Designing a minibinder against a bacteriophage protein

The target is a bacteriophage protein from Pseudomonadota, possibly a single domain of it.

Target sequence: MTVKMTVDKLGAVIKAISQLATKEVLVGVPQANAERDDDQPISNAAIGYLMETGSPANNIQARPHLVPGIQDVQDDVARRLRKAATAALTGSPSGVNAALNAAGMVGQRGVRAKITDGPFLPLAESTLRARARRGRKGAAKELASRAAGNTPDNANAKPLIDSGQYRQAITYVVRQK

Starting binder sequence: DEPGFVRLELDEKAKKEIERIFEPKMLKVAKSYKDPEEFAEEFKKQILREVEKNPDAKILKELAKINKKVMKKAVKEKQ

Structure prediction before any mutation:
């Protein structure tokens, strides 16, 4: 009787740790949220794959950003996940949930910052011309700057930001495995 | 698993923090028992119940290792 009562108190902590182990935190454009909500012919998930891996046939350089963006904030992510573990050890499901969501938000912020700031190789002139034809003033400014003899850079035209829809589609999800 | 996103994972610091906090709490409880082996057996039963519910949860293997370690310590300290 006495042994069973004390082990049952530790049993609650085992259950909380097991609950933590059955949840996952994902950052990116999950398939469930990749449906088009604009009139573009391809999904944000497909756009992300193209940007991450590139397409030589379409003169598109690979510009990895998902893993590198998470890496830039990995210490803060780790701190949030450690808080989730501590909350589980005290039997606090609400603390676990709050810490997992915080880790997701940190990861989302890291990826979005990488998309904006890179560094990435500057856009090809053909890509800048296509963006300028679509009305992107930054692309036109970068073309003019290069024509004036300045070294290509990303100040006028960010490689992974055309309309901004992909960057805004980056999200996090906390769910059961 | 799902294309287009990255899973955030617990790091080695998190695993060490679980051990740092959990192991002393278990040891204190184990030492309060007349027979530490009885504590270890009952605790193992509770781990096995959670394995039945979540057979792929690798953390439960780590808890079993902590239980073995705590039992050895508690037996030695009573000798």

All structures and binding effects described here are computed predictions, not measurements.

What does E38→M, in the binder's second helix, do to the starting design, our first parent?

Result: Predicted binding is about the same. Neither glutamate nor methionine makes a lasting contact with the target, so the lost charge probably matters little. A few contacts shift elsewhere without net benefit, and the parent stays.

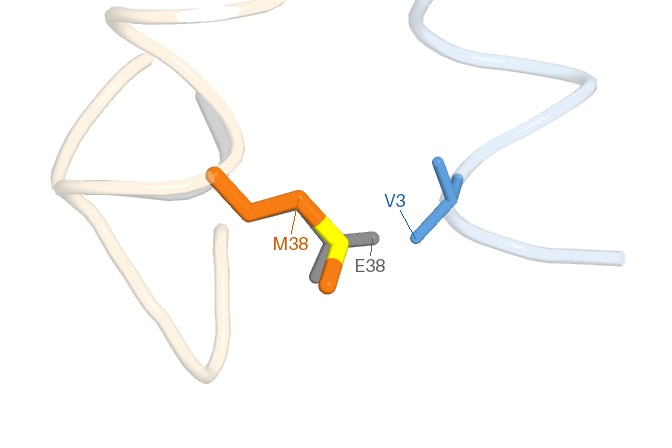
E38→M near target V3, with the old binder laid onto the new pose, the old side chain in gray, the new in orange and the target in blue. These views use one predicted model apiece and draw its polar contacts as dashes; the text follows the consensus of the predictions, so the two can differ.

What happens with L8→M, in the loop just after the binder's strand?

Result: The substitution is predicted to be harmless, but brings no gain and is not kept. Methionine preserves leucine's backbone hydrogen bond with target V25 and its hydrophobic contacts with V25, V27, I70 and V77, though not A103. A flexible nonpolar chain of similar size seems to suit this pocket.

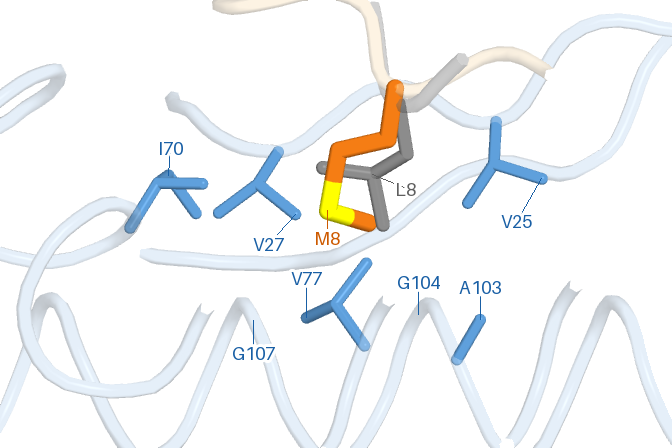
L8→M among target V25, V27, I70, V77 and A103.

How does V6→Y, within the binder's strand, fare?

Result: Little change in binding is predicted, and the parent stands. Both residues form a backbone hydrogen bond with target V27 and touch L66, while tyrosine also reaches V67 and I70. The backbone pairing may matter more here than extra side-chain contact.

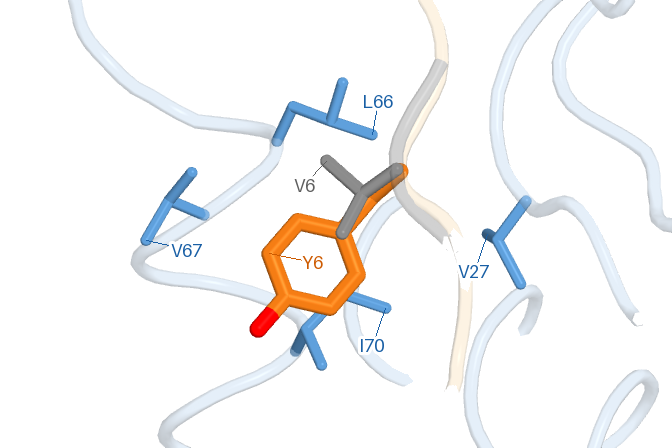
V6→Y beside target V27, L66, V67 and I70.

What follows from M26→W in the binder's first helix?

Result: This step is a predicted loss and is dropped. Methionine only grazes target L10, and with tryptophan the binder cannot be placed reliably on the target. The large, rigid ring may not fit the available space, though no trustworthy structure is there to confirm it.

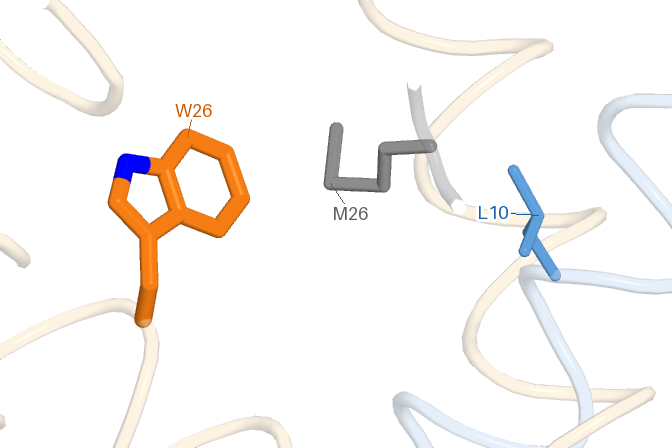
M26→W near target L10, with the variant laid onto the parent's pose.

Back on the binder's strand, what does V6→M do?

Result: It is predicted to be neutral, so valine stays. Like tyrosine, methionine keeps the backbone bond with target V27 and extends from L66 to V67 and I70. Elsewhere, binder E50 loses touch with target K15. Position 6 appears to accept branched, aromatic and flexible side chains about equally.

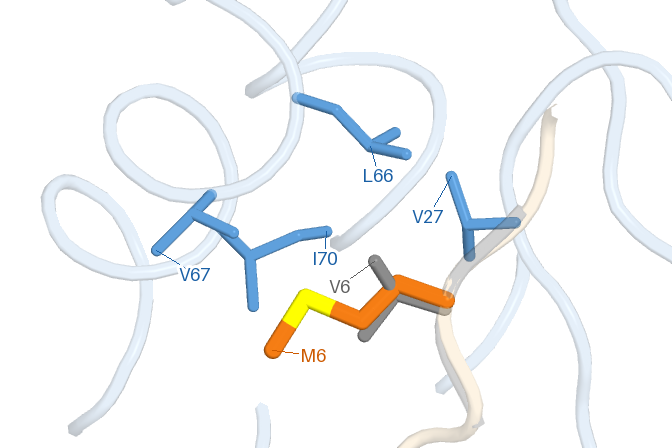
V6→M beside target V27, L66, V67 and I70.

What is the effect of E50→W in the binder's second helix?

Result: The substitution is predicted to weaken binding and is set aside. The parent's glutamate lies against target I14 and K15, whereas the variant yields no dependable model of the complex. Glutamate's slim stem and charged tip plausibly suit this border between hydrophobic and charged surface better than a bulky ring does.

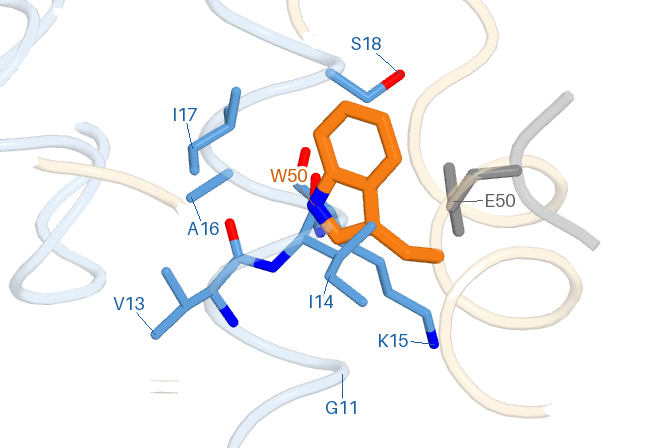
E50→W laid onto the parent's pose, near target residues including I14, K15 and S18.

How does the design respond to F39→V, earlier in the same helix?

Result: The step brings a large predicted gain, and this variant becomes the parent. Phenylalanine rests against target V7 and L10, while the smaller valine only brushes V7. Elsewhere, binder I18 and F22 now reach target I17, and binder M26 settles against target L10. Binder F22 leaves target L89, and binder Q46 loses its hydrogen bond to the backbone of target G11.

Since valine itself touches less, the benefit is probably indirect. Removing a bulky ring may let the binder's first helix sit better against the target's helix.

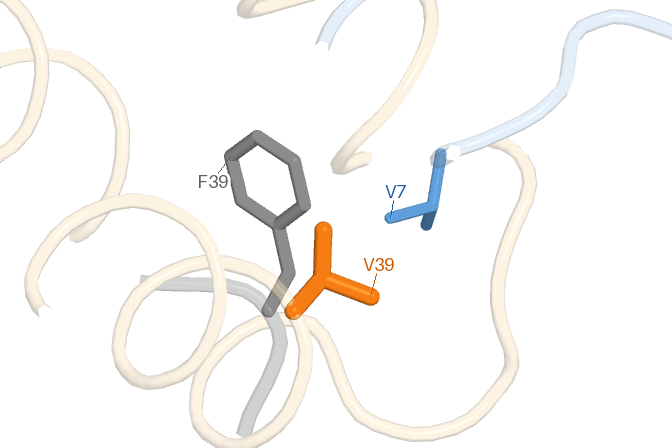
F39→V near target V7, with the old binder laid onto the new pose.

With V39 in place, what does Q46→D in the binder's second helix do?

Result: It is predicted to weaken binding sharply, so glutamine is retained. In this parent, glutamine lightly touches target V7, G11 and I14. Aspartate has no lasting contact, and binder I18 also loses target I17. A shorter, charged side chain may be costly beside this largely nonpolar surface, where it could lose water without gaining a partner.

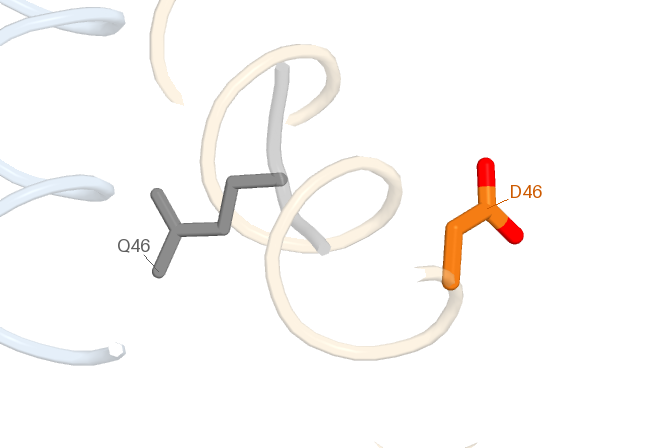
Q46→D, with the old binder laid onto the new pose and no target residue close enough to be drawn.

What about E9→T, in the loop between the binder's strand and first helix?

Result: A large loss is predicted, and the parent is unchanged. Both residues merely skim target L81, so their own contacts do not explain it. Farther away, binder F22 trades target L10 and I17 for L89, and binder M26 loses target L10. The loop may influence how the first helix is seated.

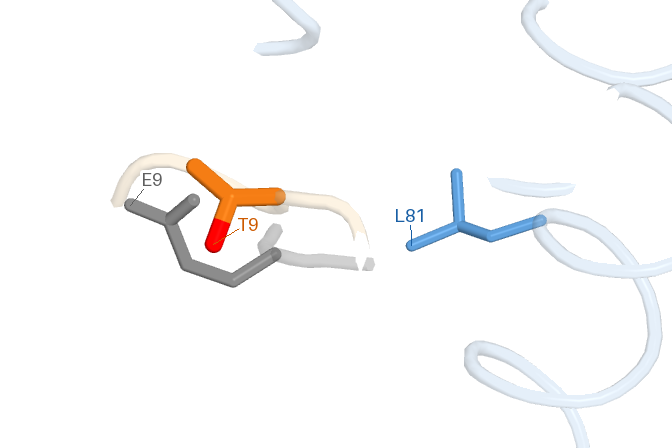
E9→T near target L81.

What comes of I21→K in the binder's first helix?

Result: This substitution is predicted to strengthen binding, and it joins V39 in the new parent. Lysine lies against target L89 as isoleucine did. One helical turn away, binder K25 now touches L89 too and hydrogen-bonds to its backbone. Lysine's long carbon chain can preserve a nonpolar contact while its charged end stays in water, and the new K25 interactions may account for the gain.

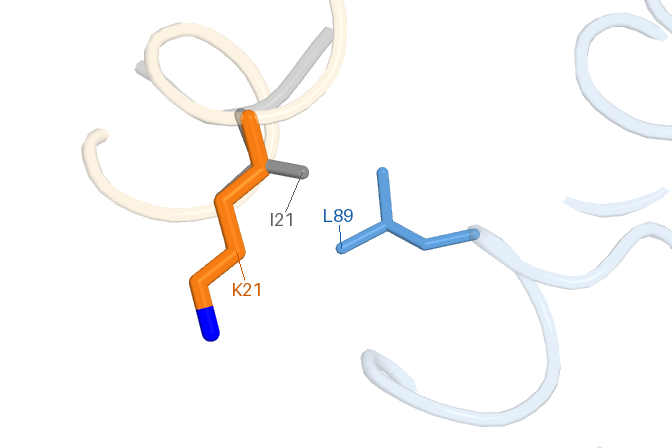
I21→K beside target L89.

Does E42→Y, in the binder's second helix, alter the picture?

Result: Predicted binding holds level, and the substitution is not adopted. Tyrosine leans on target V7 just as glutamate does, and binder Y33 also picks up V7. This contact apparently needs neither a negative charge nor a ring in particular.

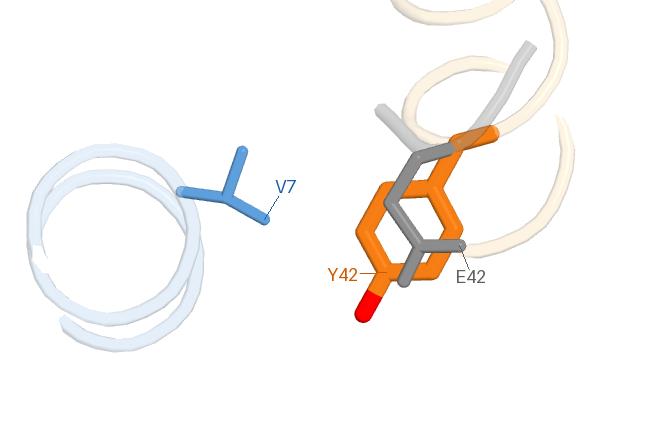
E42→Y beside target V7.

How does I18→D, in the binder's first helix, turn out?

Result: It is predicted to be very harmful and is discarded. Isoleucine nestles among target I17, A85 and L89, bridging nonpolar residues from separate helices. With aspartate, no reliable binding arrangement emerges. The likely cause is that hydrophobic contact is replaced by a charge this patch cannot pair with.

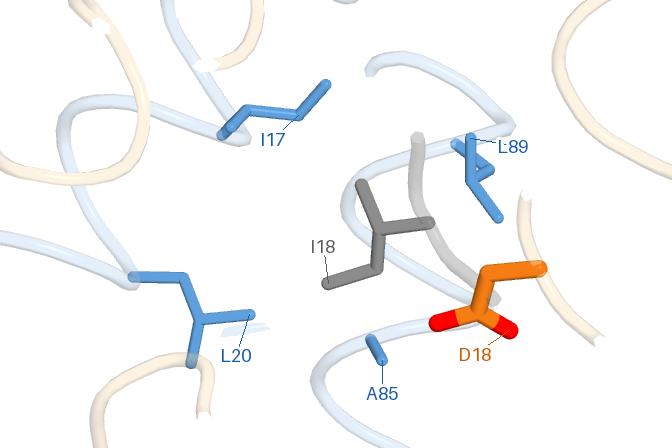
I18→D laid onto the parent's pose, near target I17, L20, A85 and L89.

What happens with E2→D, near the binder's N terminus?

Result: The step is predicted to be harmless, though it does not displace the parent. Glutamate forms a salt bridge with target R175, while the shorter aspartate makes no persistent contact. The bridge therefore seems to contribute little, as is common for charge pairs near a flexible chain end.

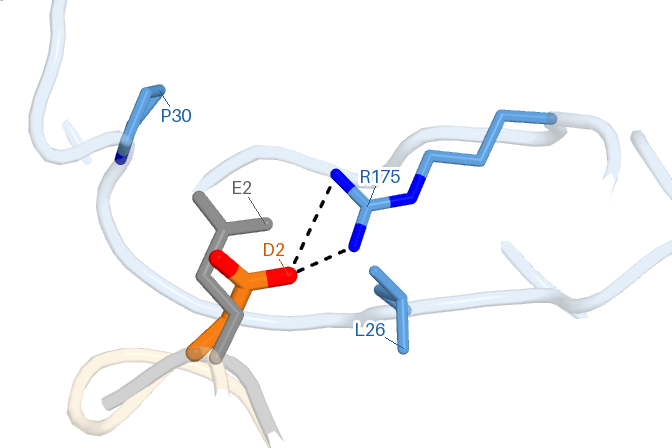
E2→D near target L26, P30 and R175.

And what of R7→K, in the binder's strand?

Result: No appreciable change in binding is predicted, so arginine remains. Lysine reproduces both the salt bridge with target E24 and the contact with L26. Either long, positive side chain appears to serve, although this comparison does not test whether the charge is required.

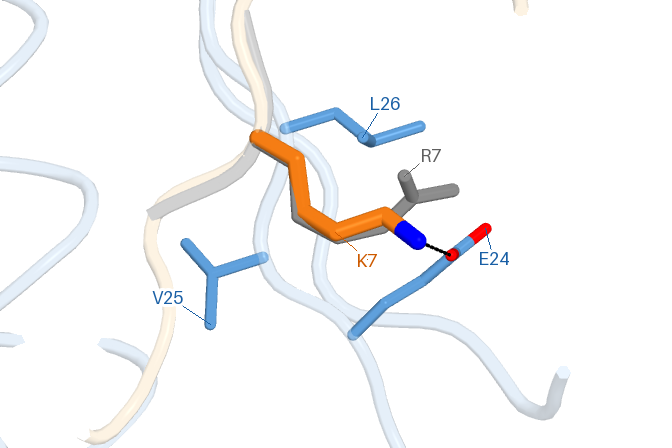
R7→K beside target E24, V25 and L26.

Returning to the residue after the binder's strand, what does L8→Y do?

Result: The outcome is a large predicted loss, and leucine stays. Leucine sits among target V25, V27, I70, V77 and A103 with its backbone bonded to V25, but the tyrosine variant cannot be positioned with any certainty. Since methionine was tolerated in the starting design, the pocket probably accepts aliphatic chains yet cannot accommodate a wide ring with a polar tip.

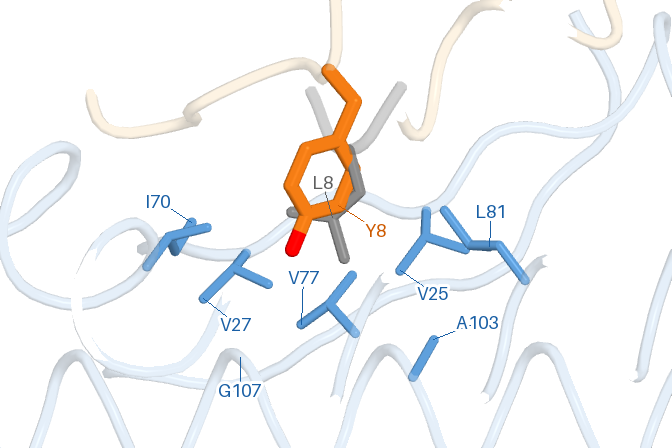
L8→Y among target V25, V27, I70, V77, L81 and A103.

How does Y33→K fare, in the loop between the binder's first and second helices?

Result: It is predicted to make little difference and is not carried forward. Tyrosine and lysine both touch target V3, which suggests that lysine's carbon chain can stand in for the ring here.

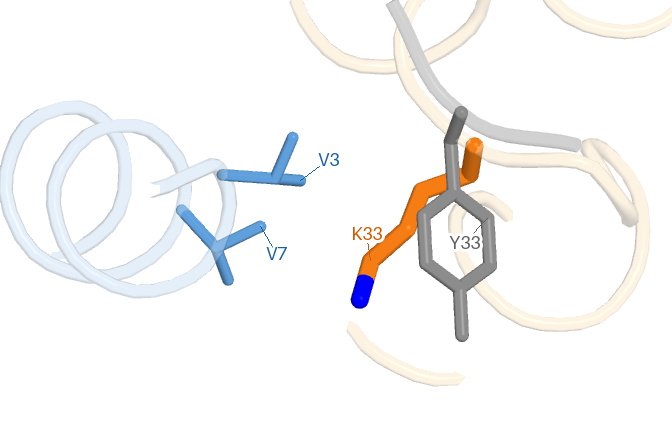
Y33→K near target V3 and V7.

What is the effect of F5→W in the binder's strand?

Result: Predicted binding is much as before, and the parent is kept. Phenylalanine lies across target L26, V27, G28, V29, P30 and V173. Tryptophan covers the same surface and adds T171, while binder Y33 gains target V7. There seems to be room for a larger ring, but no reward for it.

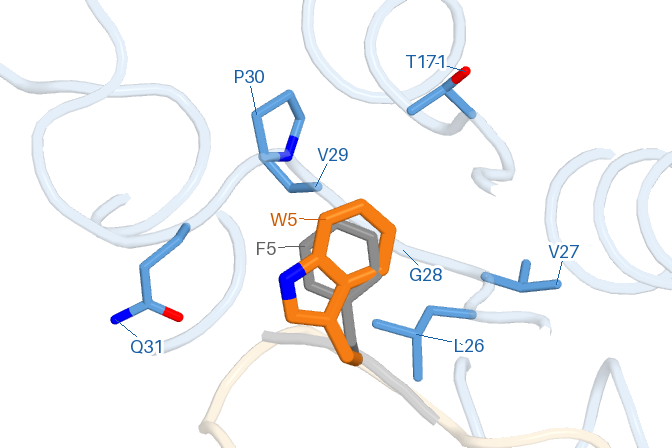
F5→W over target L26 through Q31 and T171.

The best design overall is F39→V/I21→K, which is predicted to bind far better than the start and has a confidently modelled interface.

Final binder sequence: DEPGFVRLELDEKAKKEIERKFEPKMLKVAKSYKDPEEVAEEFKKQILREVEKNPDAKILKELAKINKKVMKKAVKEKQ

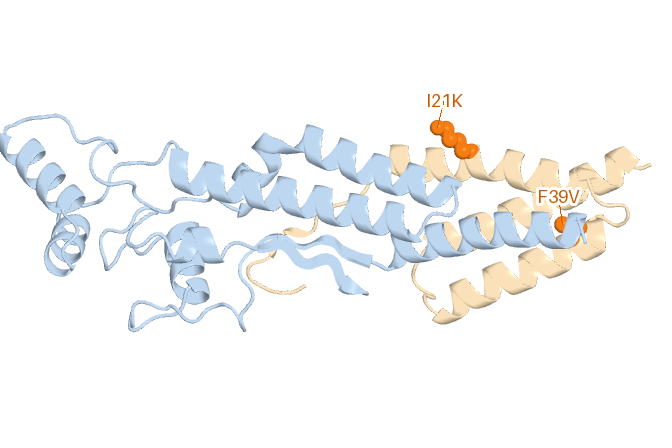
The whole final complex, with the target in pale blue, the binder in pale orange and the side chains of F39→V/I21→K as orange spheres.

What, then, does this target want from a binder? The predictions favor a paired strand together with a hydrophobic helical face. Binder G4, V6 and L8 form backbone hydrogen bonds with target V29, V27 and V25, respectively. Along this stretch, binder position 5 takes phenylalanine or tryptophan, position 6 valine, tyrosine or methionine, and position 7 arginine or lysine opposite target E24. Binder position 8 is more selective, favoring leucine or methionine over tyrosine.

On the binder's helices, the predictions favor nonpolar I18 against target I17, A85 and L89. Binder F22, M26, V29, F43, I47, I59 and L63 cover the target's helical face from T6 to I17. Valine is preferred to phenylalanine at binder position 39, and lysine to isoleucine at position 21, where it joins binder K25 beside target L89.

The substitutions to avoid in the binder, by these predictions, are aspartate at 18 or 46, tryptophan at 26 or 50, tyrosine at 8 and threonine at 9. Binder E9 and Q46 are worth keeping despite their light contacts, while positions 2, 33, 38 and 42 tolerate the alternatives tried. Touching more of the target does not by itself improve predicted binding, and how the helices sit together appears to count for more.